User: A histidine sits among greasy strand residues at this site on the solvent efflux pump srpABC operon corepressor from Enterobacterales.

The target sequence: MRPGETVSLARANGLQLAVVHYIVAERELRVVPRLGMNLPLYSTSGGRALLALDTDDAARTLLGEAYPAITDLTVRDFPALMTRLAEIRRTGLAYDRGETLEGISTMAVAIDTILGRFSISLLIPGPRLQKNEAHYRSEILKCKEALIDEIGKAALRDE

The starting minibinder, 89 residues long: MIRLKDVDDLSEDEIDFLELMIYVNAVPQMLRLYLGNEKIELVSITLTDEIEEDDYVKREYEVVYKDENGEEKIVYDYSIIVEKEEEEE

Computed backbone of the complex, before any changes:
């Protein structure tokens, strides 16, 4: 068993990812979630996971045309984001590898529940993600399945 | 998709109830994800601090759980509550 990484639960608030709950890693090198309004949906793994619950048209309409670079790695337009959203829909898993903060990676899932839509993210220094990715992927996907079982899926929303 | 109107349309009591429902249902799974251990037993969750910031309230919860050896352990969960959208003033 390994020490945990920082876990956050978040929801969308406008164009931002708003953290609702978090547990901080107890390691000296750790990620502390950024609170308030500085987490764009388009660049964060949690935001991308939530956007992937909608169609590309809905995501485009929400986000518009501006995709400011936050780091050298940040996606710069909707076609690039759309490619990532398609992958998320296939795998169930979203990544942000240094696109919001250099050296920081995040891995997220989204759930669409009767209590609303949420993302759950692991916030990880990049080297630790590189070393442990398969384990983190397994654990976060198990978490997604458990939450769906516990809370229940949302009723049909997109009829 | 959660929008500002969803938060703005809710009373303070309704926001508190939604946060409680999220807490009861989601936070135990977050704890298991954090620990990497499915064999924990949640013992108690206690509000231990509340700090008002400019645009949110942060609550600290002390979470007591039993590990696989039956020992009680403590971890802290932080809850962020956005009460109102900031007015332009």
């Amino acid at each position: 068993m390994r020490p945990g990484e920082t876990v956050s639960l978040a929801r969308a608030n406008g164009l931002q990812l708003a953290v609702v709950h978090y547990i901080v890693a107890e390691r000296e090198l750790r990620v502390v979630p950024r609170l308030g309004m500085n987490l764009p949906l388009y660049s964060t793994s949690g935001g991308r996971a939530l956007l992937a619950l909608d169609t590309d048209d809905a995501a485009r309409t929400l986000l518009g045309e501006a995709y400011p670079a936050i780091t050298d790695l940040t996606v710069r337009d909707f076609p690039a984001l759309m490619t990532r959203l398609a992958e998320i829909r296939r795998t169930g898993l979203a990544y942000d590898r240094g696109e919001t903060l250099e050296g920081i990676s995040t891995m997220a899932v989204a759930i669409d529940t009767i209590l609303g839509r949420f993302s759950i993210s692991l916030l990880i220094p990049g080297p630790r993600l590189q070393k442990n990715e398969a384990h983190y992927r397994s654990e976060i996907l198990k978490c997604k399945e458990a939450l769906i079982d516990e809370i229940g899926k949302a009723a049909l929303r997109d009829e | 998709m959660i929008r500002l109107k969803d938060v703005d349309d809710l009373s303070e009591d309704e926001i508190d109830f939604l946060e409680l429902m999220i807490y009861v249902n989601a936070v135990p799974q977050m704890l298991r994800l954090y620990l990497g251990n499915e064999k924990i037993e949640l013992v108690s969750i206690t509000l231990t601090d509340e700090i008002e910031e400019d645009d949110y309230v942060k609550r600290e919860y002390e979470v007591v759980y039993k590990d696989e050896n039956g020992e009680e352990k403590i971890v802290y969960d932080y809850s962020i509550i956005v009460e109102k959208e900031e007015e332009e003033e």

How do they meet?

Advisor: The binder's first helix lies across the target's strands and an adjoining helix, while its third strand pairs with target V20 and Y22. The histidine, target H21, touches both binder elements. All structures and binding changes here are computed, with no measurement to confirm them. Each step mutates the parent sequence, the best binder so far.

User: Would the binder bind better or worse after E19F/Y34F/L35A?

Advisor: Far worse, by prediction, with no reliable pose. Binder Y34 nestles against target G4, E5, V7, I23 and A25 and hydrogen-bonds to the V24 backbone. Phenylalanine lacks its hydroxyl, which may matter, though the other mutations alter light contacts too.

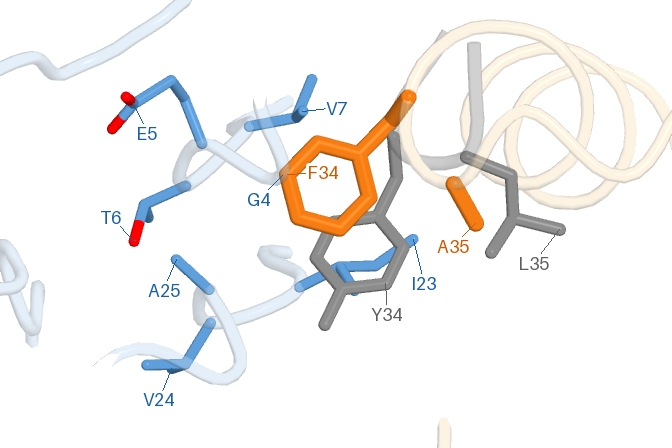
Y34F and L35A near target G4, V7 and V24, with old side chains gray, new ones orange and target residues blue. Here and below, any dashes link polar atoms that lie close in one sampled model; some don't hold up in repeat predictions, and the text doesn't count them.

User: What does L4N/Q29F/V82E do to affinity?

Advisor: It raises predicted affinity, so this becomes the parent sequence. Binder F29 keeps glutamine's contacts with target A146 and L147 and adds E150; a ring plausibly covers this largely nonpolar helix face better. Binder E82 reaches target L35, while N4 stays clear. The pose also shifts, so credit is uncertain.

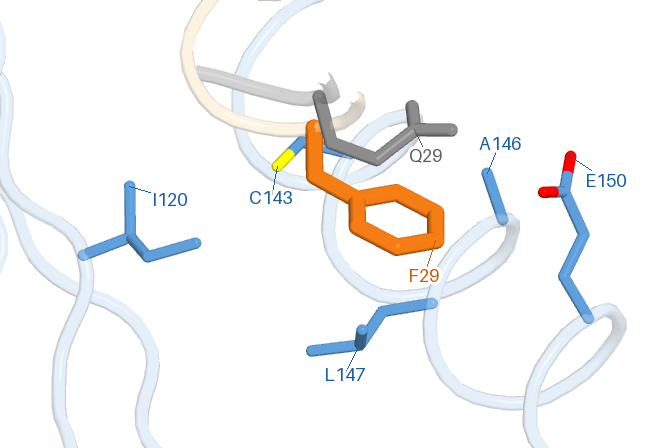
Q29F beside target A146, L147 and E150.

User: Tell me if M1E/I15Y/E82R compromises binding.

Advisor: Yes, modelled binding weakens. Binder Y15 gains a hydrogen bond to target R11, but R82 leaves target L35 and only grazes G36. Binder M30 also loses target S8 and I23, and these losses may outweigh the gain.

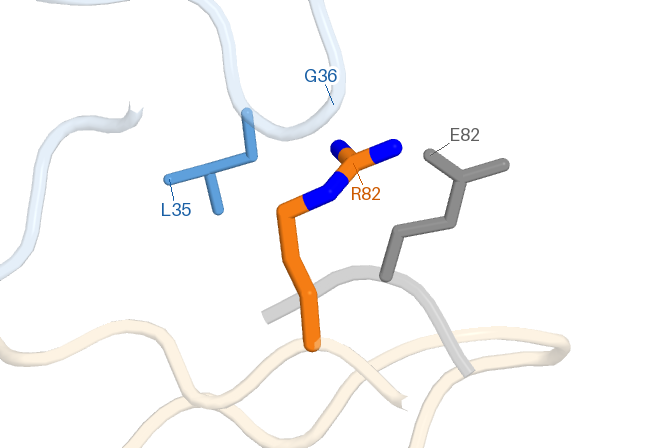
E82R near target L35 and G36.

User: With I15V/F29Y/M30F, would the binder hold on more firmly?

Advisor: No, less firmly, the prediction says. Binder Y29 keeps the same partners, but F30 trades target H21 for Y22 and I120. The pose moves, and binder Y23 and A26 lose target L9. A rigid ring may fit less comfortably than methionine.

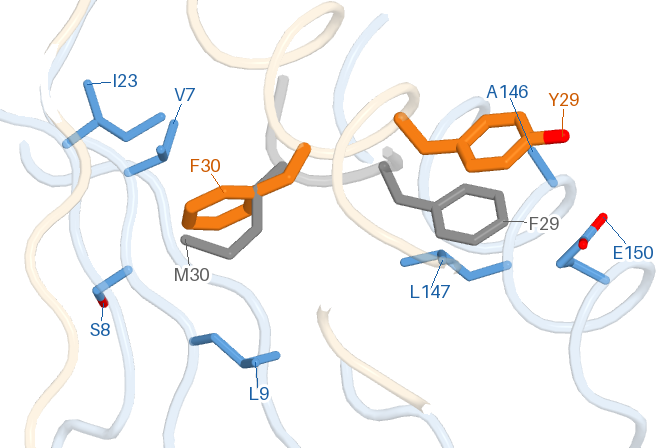
M30F and F29Y near target V7, L9, A146 and L147.

User: Would the binder do better or worse with E19K/E38P/D55S?

Advisor: Much worse in the model, which finds no convincing arrangement. Binder E19 pairs with target R11, and binder E38 with target K142. Both salt bridges become impossible, and lysine would face a like charge, a plausible explanation.

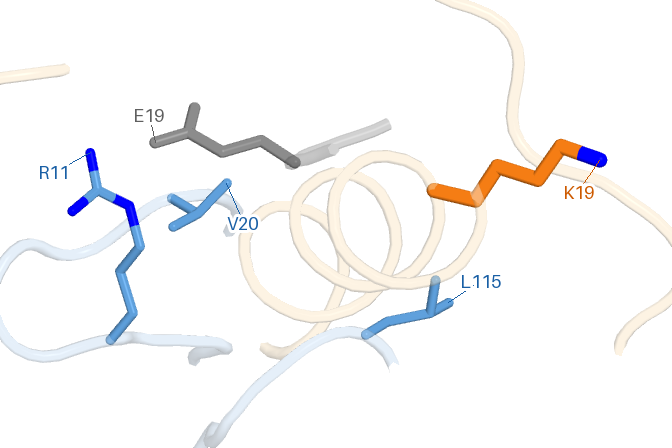
E19K overlaid on the parent's pose, near target R11 and V20.

User: How does L18Q/Y23M/V75I affect affinity?

Advisor: Computed affinity rises, and these mutations carry forward. Binder M23 keeps target H21 but releases L9, I75 settles against target I23, and Q18 lets go of target L115. Binder V27 also meets H21. Closer nonpolar packing around the target's strand may help, though the mixed gains and losses leave this open.

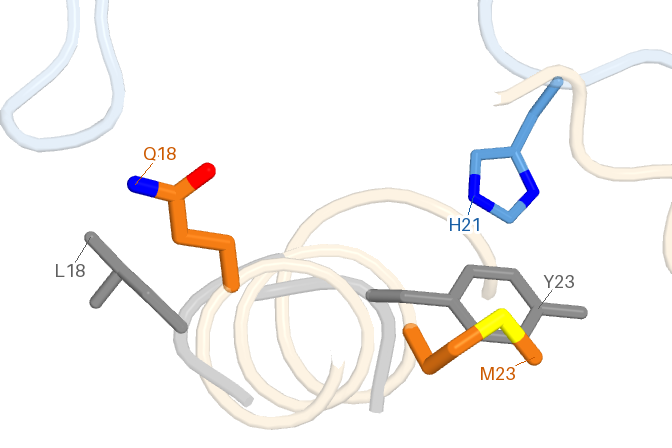
Y23M and L18Q with target H21, the old binder overlaid on the new pose.

User: Does M21F/P28Y/R32I compromise binding?

Advisor: Yes, severely, according to the prediction. Binder F21 swaps target L115 for I151, Y28 finds no steady partner, and I32 gives up arginine's salt bridge to target E150. That lost charge pair is a reasonable suspect.

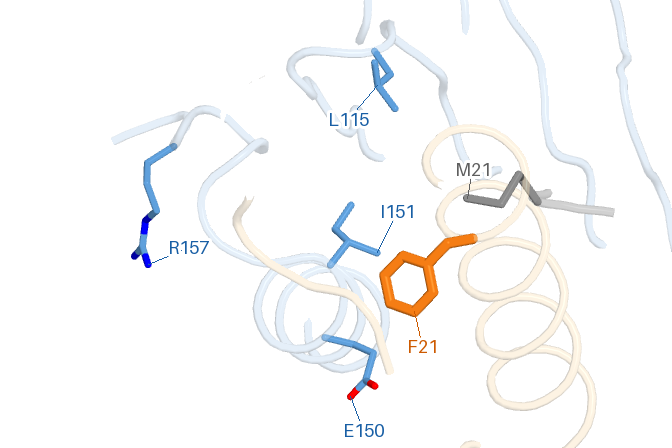
M21F near target L115 and I151.

User: Would L33K/Y56F/I80R give a firmer hold?

Advisor: No, a far looser one is expected, and the pose becomes uncertain. Binder L33 occupies a mostly hydrophobic pocket of target V7, L122, E139, I140 and C143, while I80 rests on target V19, V20, Y22 and L35. Burying charge at either position is probably costly.

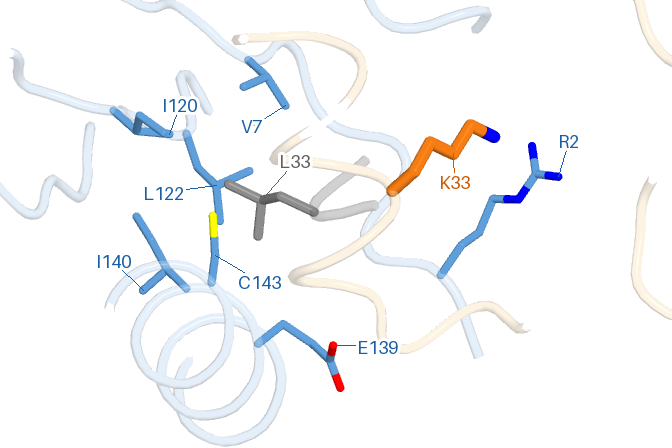
L33K overlaid on the parent's pose, among target V7, L122 and I140.

User: Better or worse with I22V/A26L/L33V?

Advisor: Far worse, apparently: no dependable complex is predicted. The valines shorten side chains that meet target F118 and the V7 pocket, while binder L26 adds bulk by target L9. Staying hydrophobic evidently isn't enough, though the mutations can't be separated.

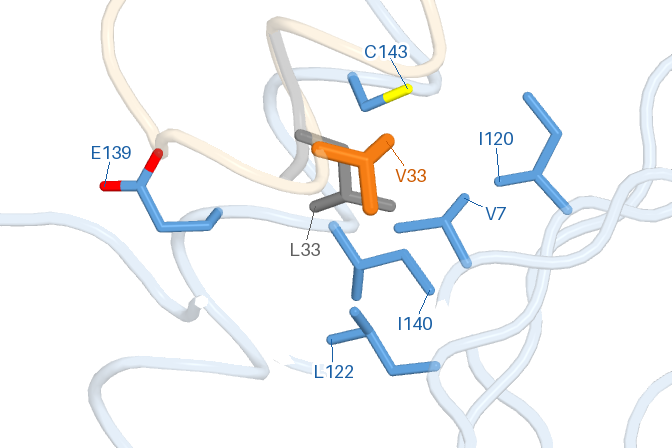
L33V overlaid on the parent's pose, among target V7, L122 and C143.

User: What happens to affinity with D8G/Y34F/Y78F?

Advisor: It drops steeply in the prediction, leaving no trustworthy pose. Binder Y34 now hydrogen-bonds to the target E26 backbone, and its hydroxyl is again removed. Binder Y78 pairs with target Y22 through its backbone, which phenylalanine could still do, and D8 makes no steady contact, so suspicion leans toward Y34F.

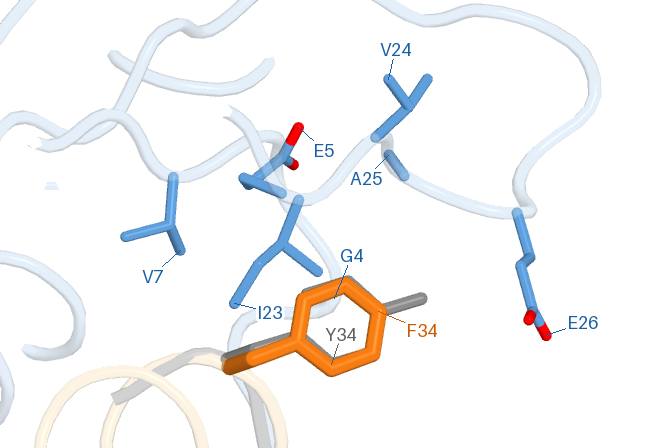
Y34F near target G4, I23 and E26.

User: Is binding compromised by I22V/M30Y/I74S?

Advisor: Yes, computed binding is much weaker. Binder V22 still touches target F118, and S74 loses only a glancing contact. Binder Y30 hydrogen-bonds to target H21 and reaches I120 but loses S8 and Y22, and the bridge from binder R32 to target E150 breaks. The ring may displace the binder's helix.

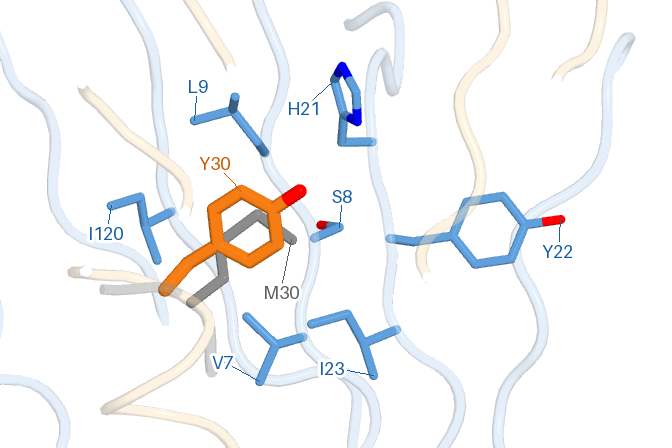
M30Y among target V7, L9, H21 and I120.

User: Would the binder grip more firmly with A26I/Y76P/D77L?

Advisor: Yes, more firmly in the model, making this the parent sequence. Binder A26 touches only target L9, whereas I26 also reaches I111, L115 and F118, probably filling a hydrophobic hollow. Binder P76 and L77 merely brush the target, so aspartate's hydrogen bond to target H21 appears expendable. Binder E19 regains its bridge to target R11, and N37 bonds to target E139.

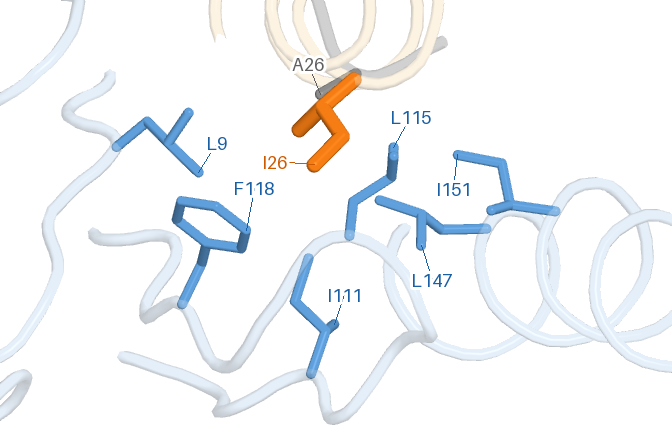
A26I among target L9, I111, L115 and F118.

User: Would the binder bind better or worse after Q18K/N25L/K58E?

Advisor: Neither; it is predicted to be similar, so the parent sequence stays. Binder E58 adds a hydrogen bond to target Y22, and L25 remains peripheral. Binder K18 picks up target L115 as I26 loses it, so the changes may cancel.

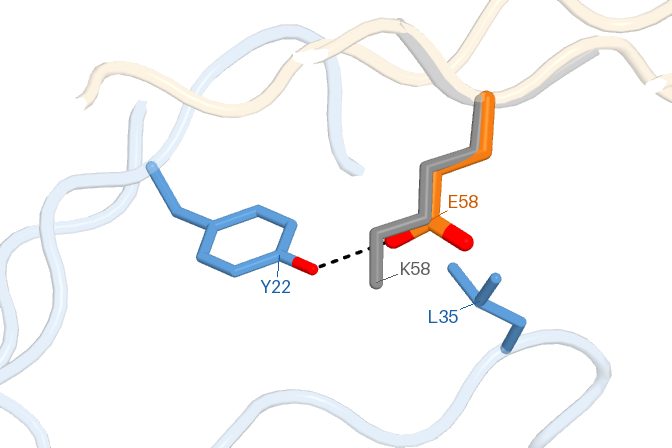
K58E beside target Y22 and L35.

User: What does M30W/Y56Q/Y78F do to affinity?

Advisor: It greatly reduces modelled affinity. Binder F78 keeps its contacts and Q56 stays by target L35. Binder W30 adds target I23, I120 and a hydrogen bond to the S8 backbone, yet binder I26 loses target I111 and R32 loses target E150. Bulk at 30 may again unseat the helix.

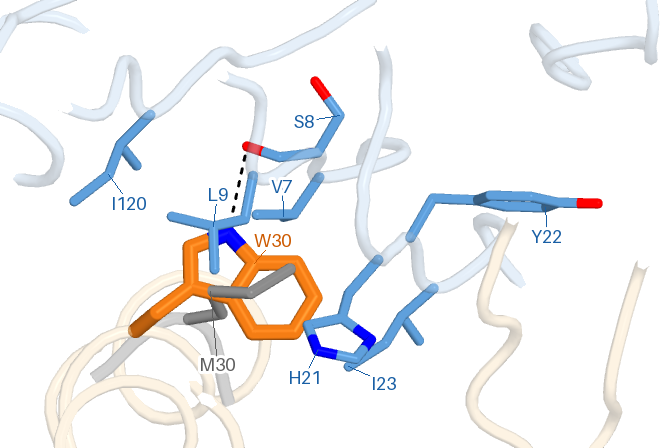
M30W among target S8, H21, I23 and I120.

User: Tell me whether F29R/T46K/I51T compromises binding.

Advisor: No, predicted binding is intact but unimproved, and the parent sequence is retained. Binder R29 loses target I151, but still lies along A146 and L147 and forms a salt bridge with E150, perhaps compensating for the ring. The other mutations sit off the interface.

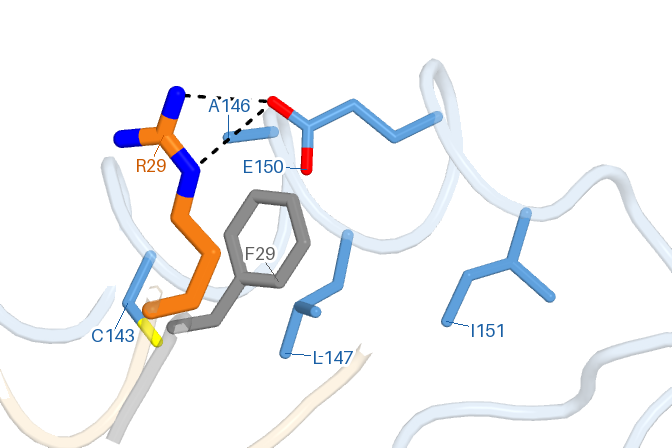
F29R beside target A146, L147 and E150.

User: Would F29K/M30G/Y56M tighten the hold?

Advisor: No, the computed hold is far weaker, with no credible pose. Glycine removes binder M30's packing against target V7, S8, L9, H21 and Y22 and can destabilize a helix. Since position 29 tolerates arginine, M30G seems likelier to blame, though the rings at 29 and 56 also go.

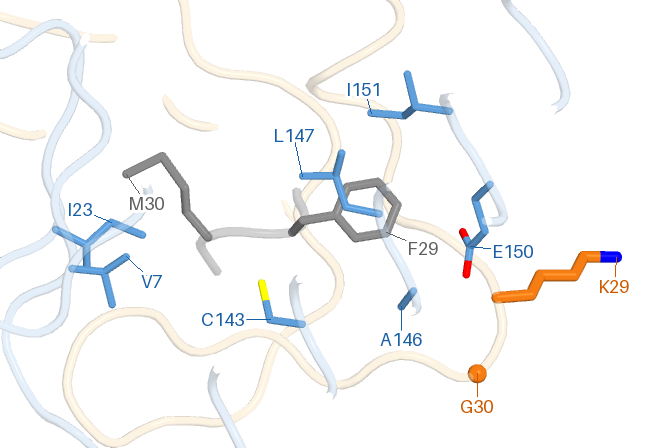
M30G and F29K overlaid on the parent's pose, near target V7, A146 and L147.

User: Better or worse after L33K/Y34W/L77K?

Advisor: Much worse, by prediction, without a settled binding mode. Lysine again brings charge to the pocket of target V7, L122 and I140, and tryptophan replaces the tyrosine that bonds to the target E26 backbone. Either could matter more than the lightly touching position 77.

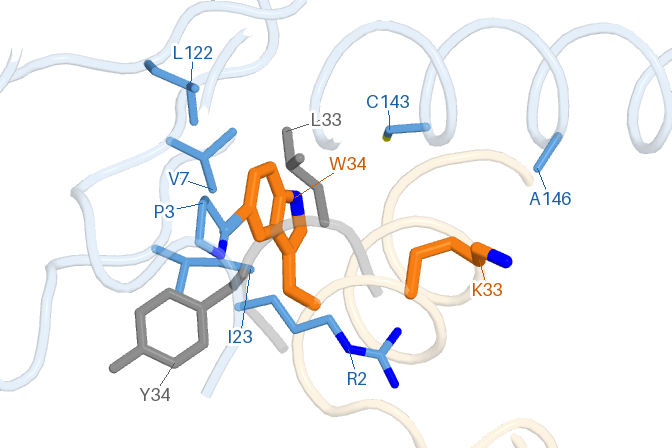
Y34W and L33K near target V7, I23 and L122.

User: Which design comes out best?

Advisor: The one carrying L4N/Q29F/V82E, L18Q/Y23M/V75I and A26I/Y76P/D77L, predicted to bind far better than the start.

Its sequence: MIRNKDVDDLSEDEIDFQELMIMVNIVPFMLRLYLGNEKIELVSITLTDEIEEDDYVKREYEVVYKDENGEEKIIPLYSIIEEKEEEEE

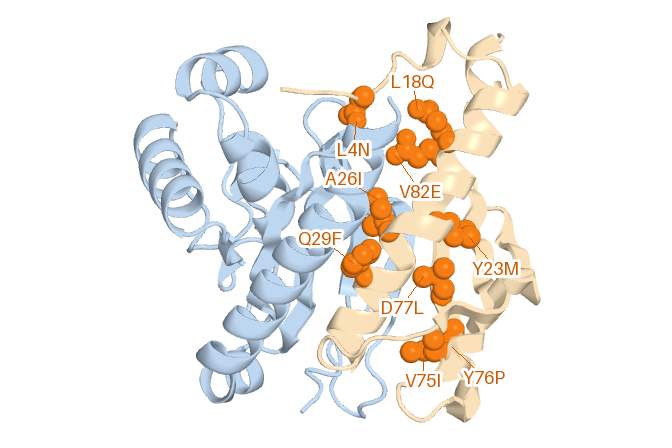
The final complex, with the target pale blue, the binder pale orange and side chains differing from the start as orange spheres.

User: What does this target want from a binder?

Advisor: The predictions favor a helix with well-sized hydrophobic side chains: isoleucine at 26 by target L9 and F118, flexible methionine at 30 by target H21, leucine at 33 in the V7 pocket, and tyrosine at 34 reaching the target's backbone. Position 29 takes phenylalanine or arginine against target A146, L147 and E150. Around this core, they favor binder E19 and R32 opposite target R11 and E150, and strand pairing through binder Y78 and I80.

They disfavor rings or glycine at 30, lysine or valine at 33, replacing Y34, and breaking those salt bridges. Because mutations come in groups, each preference is an inference, and extra contacts alone don't ensure stronger predicted binding.